# Side-chain swaps in a nanobody against an AraC-like protein

The target is an AraC-like DNA-binding protein from Chitinophaga, possibly a single domain of it. The site is mostly helical, with hydrophobic side chains lying among polar and charged ones.

Target sequence: MAGSSSIRVSKRDMEAGKKVIAYIDSNYDQAITQESLSYSFNISVKNLQAAFQKLVKVSIHKYIEQKRLQAAMAMLEDDEYSIKEIFSKVGYSSQSHFGEFFKKHTGITPAQYRVRKTA

Starting nanobody: QVQLVESGGGLVQPGGSLRLSCVASGFTLKYFNINWFRQAPGKEREFVAGVTTFGGPTYYADSVKGRFTVSRDDAKNTVYLQMNSLKPEDTGVYYCKRVLGIGSLDLWGQGTQVTVSS

Modelled complex:
Amino acid sequence: MAGSSSIRVSKRDMEAGKKVIAYIDSNYDQAITQESLSYSFNISVKNLQAAFQKLVKVSIHKYIEQKRLQAAMAMLEDDEYSIKEIFSKVGYSSQSHFGEFFKKHTGITPAQYRVRKTA
Amino acid sequence: QVQLVESGGGLVQPGGSLRLSCVASGFTLKYFNINWFRQAPGKEREFVAGVTTFGGPTYYADSVKGRFTVSRDDAKNTVYLQMNSLKPEDTGVYYCKRVLGIGSLDLWGQGTQVTVSS
């Protein structure tokens, strides 16, 4: 039997996936849809999802969430960023949704995370 | 206060092994991806290996595949680079980097010297 996957990912699609990863790494703060990525990088949504799963082992949505969380934590470590501006800088349109997201993934609020640095 | 500190470098003969450590302080390592880079005299820093968070994949430069292994111990806030079958070409200063993709927020360690010489 050939490979175990129901979807084969071509070398071209793997290269497109790598370009999408690079794009997300620099633009996670923007509104990104799988449809816009599919159009911009000339790859079907289905094939993009498959390439992404092989390259980073998480969904596109989860990858963006991880990048946003990482950026938020780094900004919270830096006194120059106010907590109320961080949610928009990492691509959230709502401070309350950002707060829930942050607490869900870290167990503490953004404010609590920042306080850990000053003691 | 937020920093990465490498250790474990040294002088080793070709074919030898070293284990580098990268200890994070001031932040919780488990949320972040860490890459190892190296820089030989007169050359630019080059990617060596990377370890992603949450049980994600590891990545290696072609020149070190099969010889180097990157791993993380999030409980100890530490990333390791196990370097086997060392070659003179592996000589350089080894740096770990907390990778965010936003250059101003990236964090570099100070580096540890690895010298492979007979």

All structures and outcomes here are model predictions, untested by experiment. Numbering is sequential along each chain, not by an antibody scheme. Every swap is made in the nanobody, on the running best, which at first is the starting design.

## Y31F/I102P

Tyr31 in CDR1 lies against target Met73 and Thr106, and its backbone hydrogen-bonds to Gln70. Ile102 in CDR3 rests on target Tyr28. How does Y31F/I102P change affinity for the target?

It probably leaves predicted affinity about unchanged, so the starting design stays. Phe31 keeps those contacts and adds target Leu69, while Pro102 only grazes Asp25 and Ser26. Either both swaps matter little or their effects cancel.

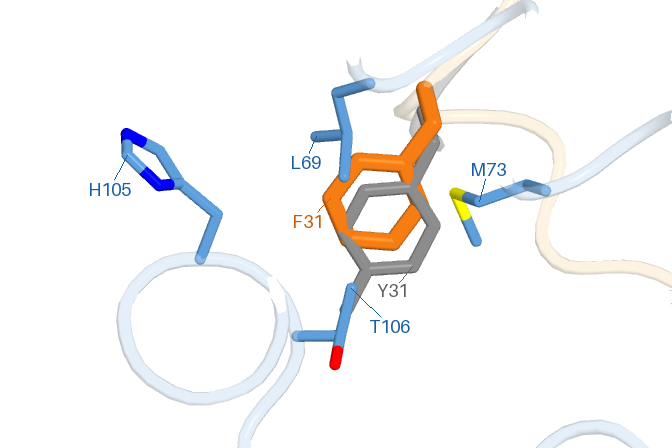
Y31F beside target Leu69, Met73, His105 and Thr106, with the old side chain gray, the new one orange and target residues blue. Only one of the repeated predictions is pictured each time, with dashes for its possible hydrogen bonds; only those that persist from model to model count as bonds in the text.

## N33D/L100V

Asn33 in CDR1 brushes target Gln70. Leu100 in CDR3 leans on the same glutamine and makes a backbone hydrogen bond to target Lys67. With these swaps, does the binder hold onto the target any differently?

Yes, it is predicted to hold on far better, and this mutant becomes the running best. Asp33 forms a salt bridge with target Lys67, and Val100 settles on Ala71 and Ala74. Binder Leu105 gains target Tyr81, while binder Pro57 leaves Lys57. Charge pairing and a compact side chain against small alanines could both help, but their shares cannot be separated.

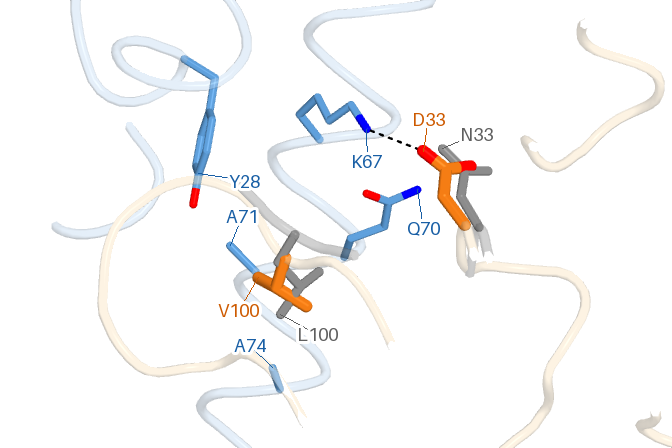
N33D/L100V with target Tyr28, Lys67, Gln70, Ala71 and Ala74.

## P57I/G103P

Pro57 in CDR2 sits on target Leu55 and Val56; Gly103 in CDR3 has no lasting contact. With P57I/G103P, is binding tightened or loosened?

Seemingly neither, in the model, and the swaps are dropped. Ile57 meets target Val56 and Lys57, and Pro103 stays clear. CDR3 trades target Tyr28 and Val100's contact with Ala71 for contacts with Gln70, Met75 and Asp78, perhaps an even exchange.

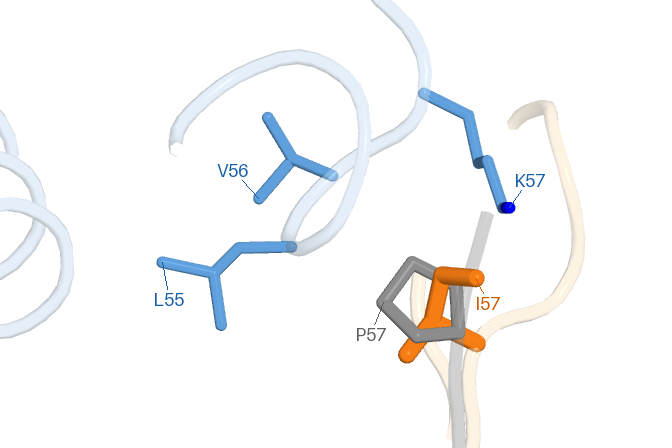
P57I with target Leu55, Val56 and Lys57.

## Y31F/P57I

In the running best, Tyr31 touches target Leu69 and Met73 and hydrogen-bonds to Gln70 and the His105 backbone. Pro57 covers target Leu55 and Val56. Does Y31F/P57I undermine what the running best does well?

No, its predicted binding keeps pace, though it is not adopted. Phe31 exchanges the His105 bond for contact with target Thr106, Ile57 shifts to Val56 and Lys57, and binder Val100 loses Ala74. Both new side chains offer hydrophobic surface, which may be enough.

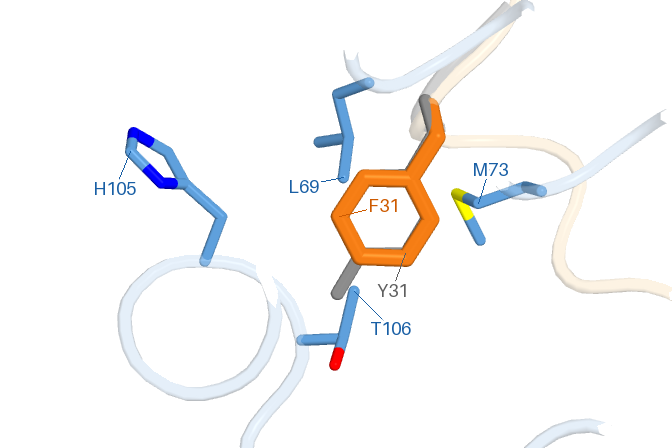
The Y31F swap of this pair, with target Leu69, Met73, His105 and Thr106.

## Y31F

Alone, this swap removes just the hydroxyl of Tyr31, the residue bonded to the backbone of target His105. Is binding impaired?

No, it is predicted to be preserved, and the running best keeps tyrosine. Phe31 lies on target Leu69, Met73 and Thr106 and retains its backbone bond to Gln70. The ring seems to matter more than the hydroxyl, perhaps because water is a comparable hydrogen-bond partner.

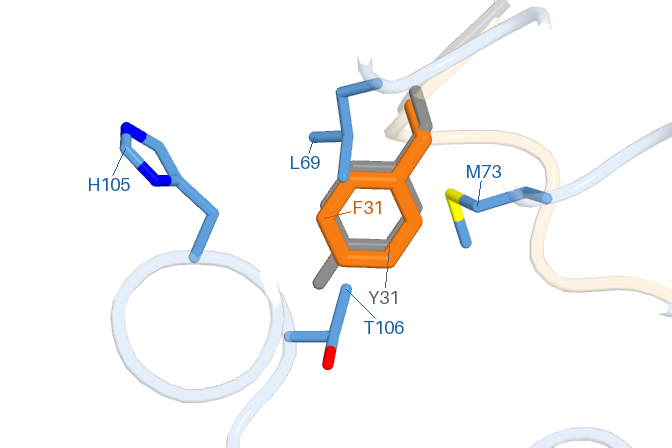
Y31F alone, with target Leu69, Met73, His105 and Thr106.

## P57Y/Y59W

Pro57 rests on target Leu55 and Val56, which its CDR2 neighbour Tyr59 only skims. How does enlarging both change affinity?

It probably lowers it, by the model's estimate, and neither swap is kept. Tyr57 touches target Leu55 and Lys57 but not Val56, and Trp59 finds no stable partner. The bigger rings may fit poorly, though either could be responsible.

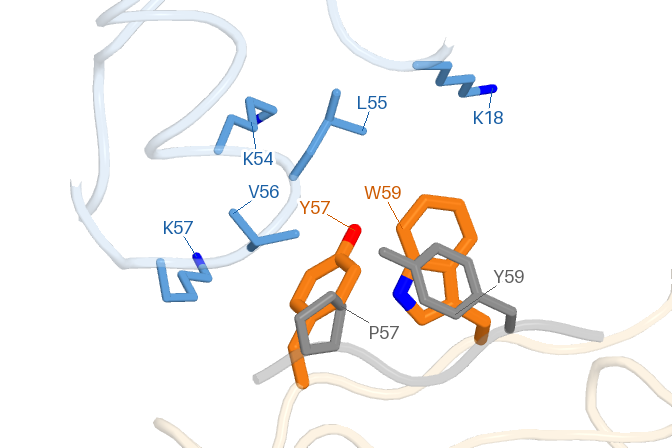
P57Y/Y59W with target Lys18, Lys54, Leu55, Val56 and Lys57.

## P57H/I102V

Pro57 contacts target Leu55 and Val56, and Ile102 contacts target Tyr28. If we swap in histidine and valine, does the binder hold on any differently?

Yes, it is expected to lose some hold, so the running best stands. His57 reaches only target Lys57, and the shorter Val102 scarcely meets Tyr28. Reduced hydrophobic contact at either position could explain the decline.

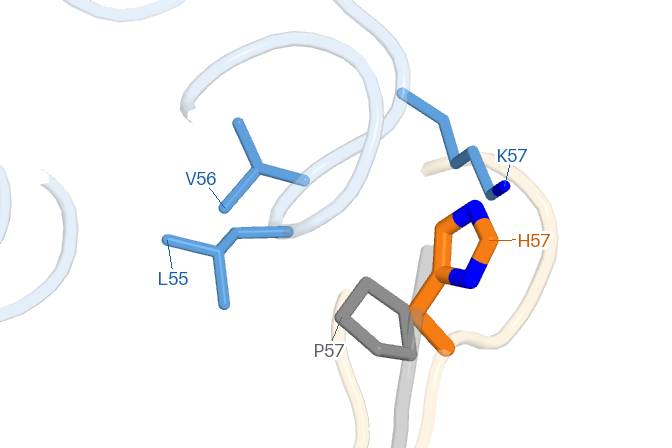
P57H with target Leu55, Val56 and Lys57.

## Y31A/G101H

Tyr31 lies across target Leu69 and Met73, with bonds to Gln70 and His105. Gly101 in CDR3 grazes target Asp25 and Tyr28. With Y31A/G101H, is binding tightened or loosened?

Loosened, by the look of the prediction, and the mutant is set aside. Ala31 keeps target Gln70 and Met73 but loses Leu69 and His105. His101 meets target Asp25, and binder Leu105 gains Asp78. The missing ring is a plausible cause, but the histidine is not ruled out.

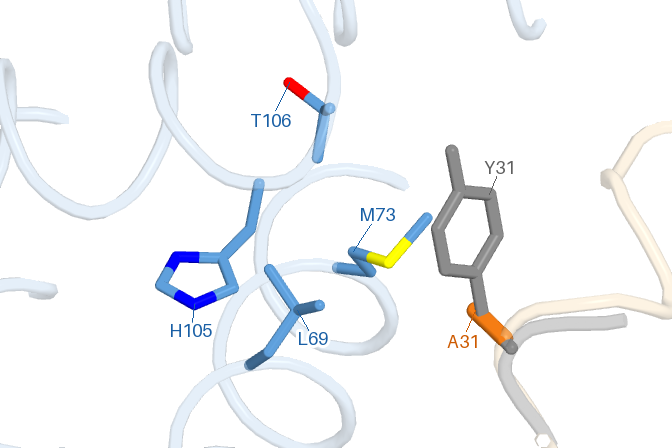
Y31A with target Leu69, Met73, His105 and Thr106.

## P57V

A small branched side chain replaces the proline lying on target Leu55 and Val56. Does P57V undermine the running best?

No, computed binding keeps pace, and proline stays. Val57 touches target Val56 and Lys57, as isoleucine does. Modest aliphatic residues seem interchangeable here, possibly because each preserves contact with Val56.

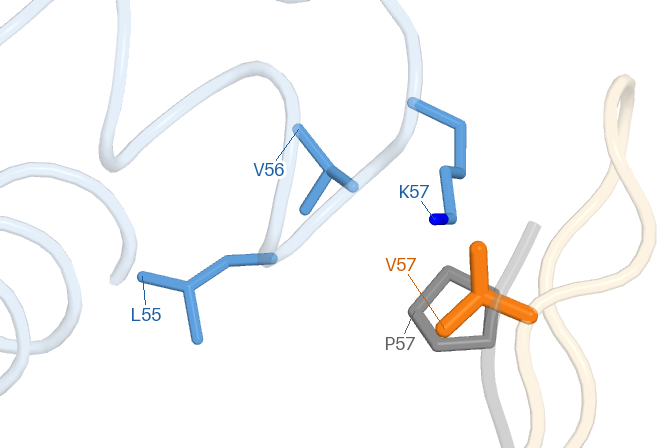
P57V with target Leu55, Val56 and Lys57.

## G55W

Gly55 in CDR2 makes glancing contact with target Lys57. Is binding impaired by G55W?

Yes, predicted binding is impaired, and glycine is retained. Trp55 has no persistent target contact, and binder Tyr31 loses its bond to target His105. Since Y31F loses that bond harmlessly, the contacts do not explain the result; the loop may need glycine's backbone freedom.

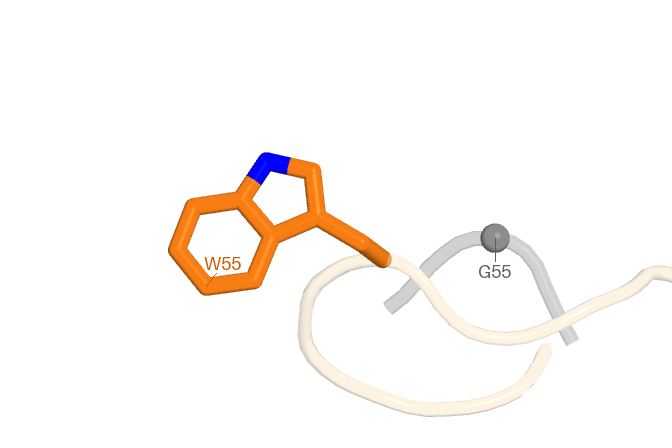
G55W, with no target residue near enough to draw.

## V100M

Val100 sits against target Ala71 and Ala74. How does methionine there change affinity?

It probably lowers predicted affinity sharply, so valine remains. Met100 still touches both alanines and adds target Gln70, while binder Tyr31 loses its His105 bond. The alanines may allow a close approach that a longer side chain obstructs, which would also fit the poorer showing of the design with Leu100.

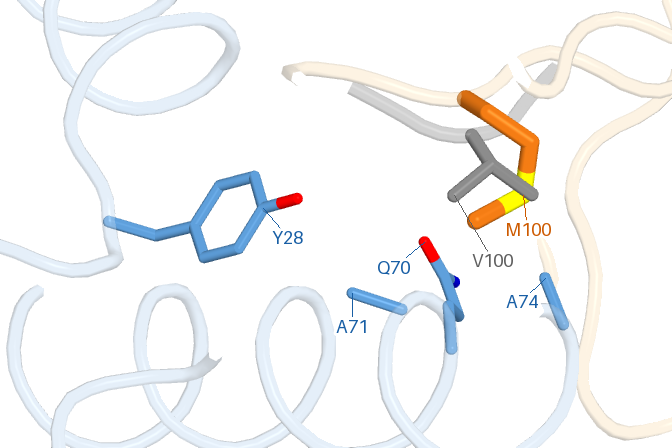
V100M with target Tyr28, Gln70, Ala71 and Ala74.

## L105D

Leu105 in CDR3 nestles against target Ala74, Met75 and Tyr81. If we swap in aspartate, does the binder hold on any differently?

Yes, it is predicted to lose much of its hold, and the swap is rejected. Asp105 makes no sustained contact. A short, charged side chain is costly to strip of water and probably cannot cover this hydrophobic patch.

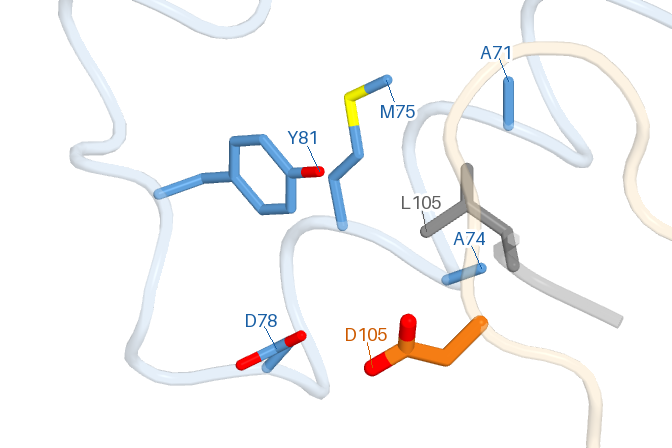
L105D with target Ala71, Ala74, Met75, Asp78 and Tyr81.

## F32Y/R98F

Phe32 in CDR1 presses on target Gln70 and Met73, and Arg98 in CDR3 forms a salt bridge with target Glu77. With F32Y/R98F, is binding tightened or loosened?

Greatly loosened, according to the prediction, and the running best is unchanged. The mutant cannot be placed reliably on the target, so its contacts are unknown. Phenylalanine cannot make the salt bridge, and the added hydroxyl may be hard to accommodate, but neither swap is tested alone.

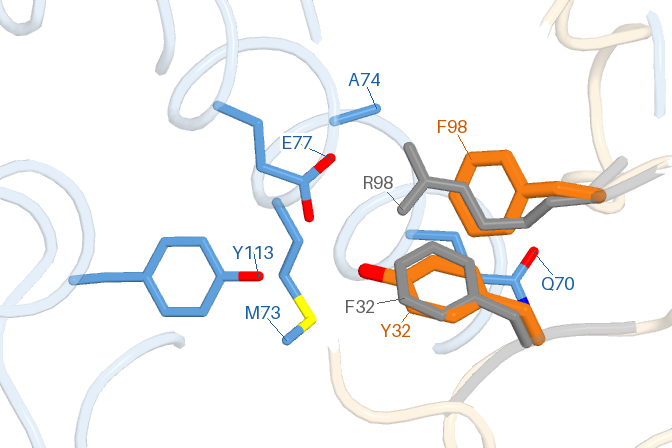
F32Y/R98F laid onto the earlier design's pose, with target Gln70, Met73, Ala74, Glu77 and Tyr113.

## G101K

Gly101 lies just within reach of target Asp25 and Tyr28. Does G101K undermine what the running best does well?

No, it keeps pace in modelled binding, without being carried forward. Lys101 rests against target Asp25, and binder Ile102 gains Asn27. No salt bridge appears despite the opposite charges, which may be why the added contact brings little.

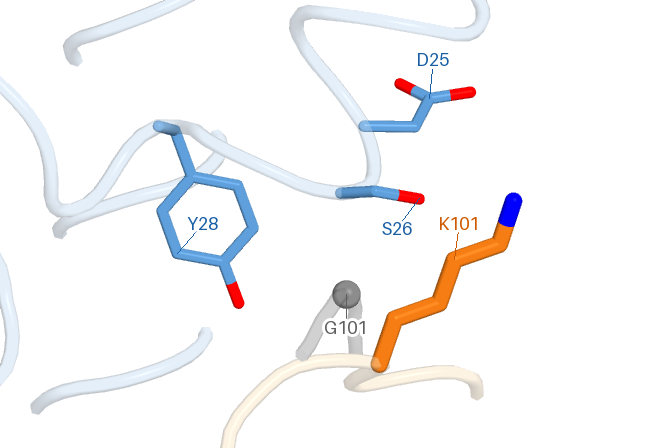
G101K with target Asp25, Ser26 and Tyr28.

## T28P

Thr28 in CDR1 has no regular contact with the target. Is binding impaired by T28P?

Not at all; it is predicted to be enhanced, and this mutant becomes the running best. Pro28 lies against target Met73 and Tyr113. Binder Leu105 gains target Ala71, while Ile102 leaves target Tyr28. Proline's nonpolar ring probably suits the methionine and aromatic surface, and it may also steady the loop.

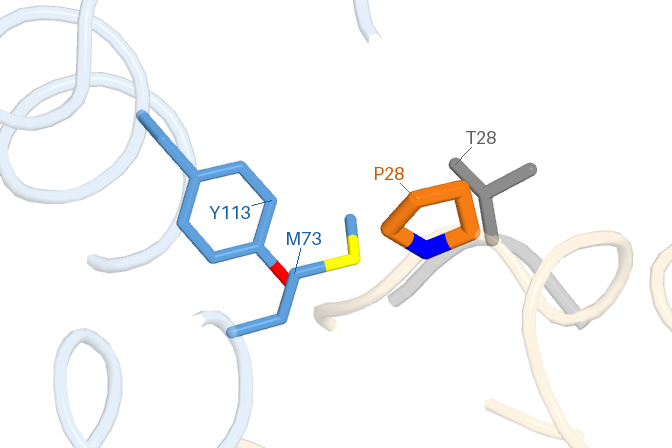
T28P with target Met73 and Tyr113.

## D33F/Y59L

Asp33 pairs with target Lys67, and in this running best Tyr59 hydrogen-bonds to the backbone of target Leu55. How does D33F/Y59L change affinity?

It probably lowers computed affinity, and the swaps are discarded. Phe33 touches target Tyr63 instead, and Leu59 falls out of contact. Binder Phe54 loses target Gln66 and Leu105 loses Ala71, although Ile102 regains target Tyr28. The new contacts apparently cannot replace the lost ones, and either swap may contribute.

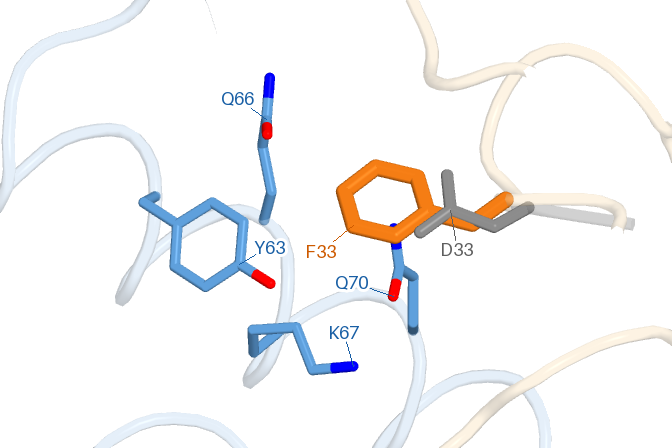
D33F with target Tyr63, Gln66, Lys67 and Gln70.

## The resulting design

The overall best is T28P/N33D/L100V. It is predicted to bind far better than the start, with a confidently modelled interface.

Final nanobody: QVQLVESGGGLVQPGGSLRLSCVASGFPLKYFDINWFRQAPGKEREFVAGVTTFGGPTYYADSVKGRFTVSRDDAKNTVYLQMNSLKPEDTGVYYCKRVVGIGSLDLWGQGTQVTVSS

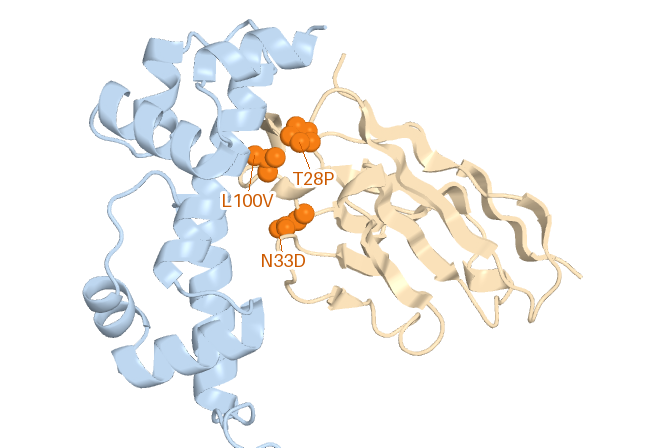
The whole final complex, with the target pale blue, the binder pale orange and side chains that differ from the start as orange spheres.

## What this target wants from a binder

The predictions favor close hydrophobic fit flanked by charge pairs. In CDR3, that means compact Val100 on target Ala71 and Ala74, and nonpolar Leu105 extending to Met75 and Tyr81. In CDR1, it means Pro28 and aromatic rings at 31 and 32 around target Met73. Acidic Asp33 and basic Arg98 complement target Lys67 and Glu77, although the evidence for these charges and for needing the rings comes from paired swaps.

In CDR2, the predictions favor glycine at 55, proline or a branched aliphatic residue at 57, and, less certainly, tyrosine at 59. They disfavor added bulk in that loop and, most strongly, methionine's length at 100, aspartate's charge at 105, and the combination F32Y/R98F.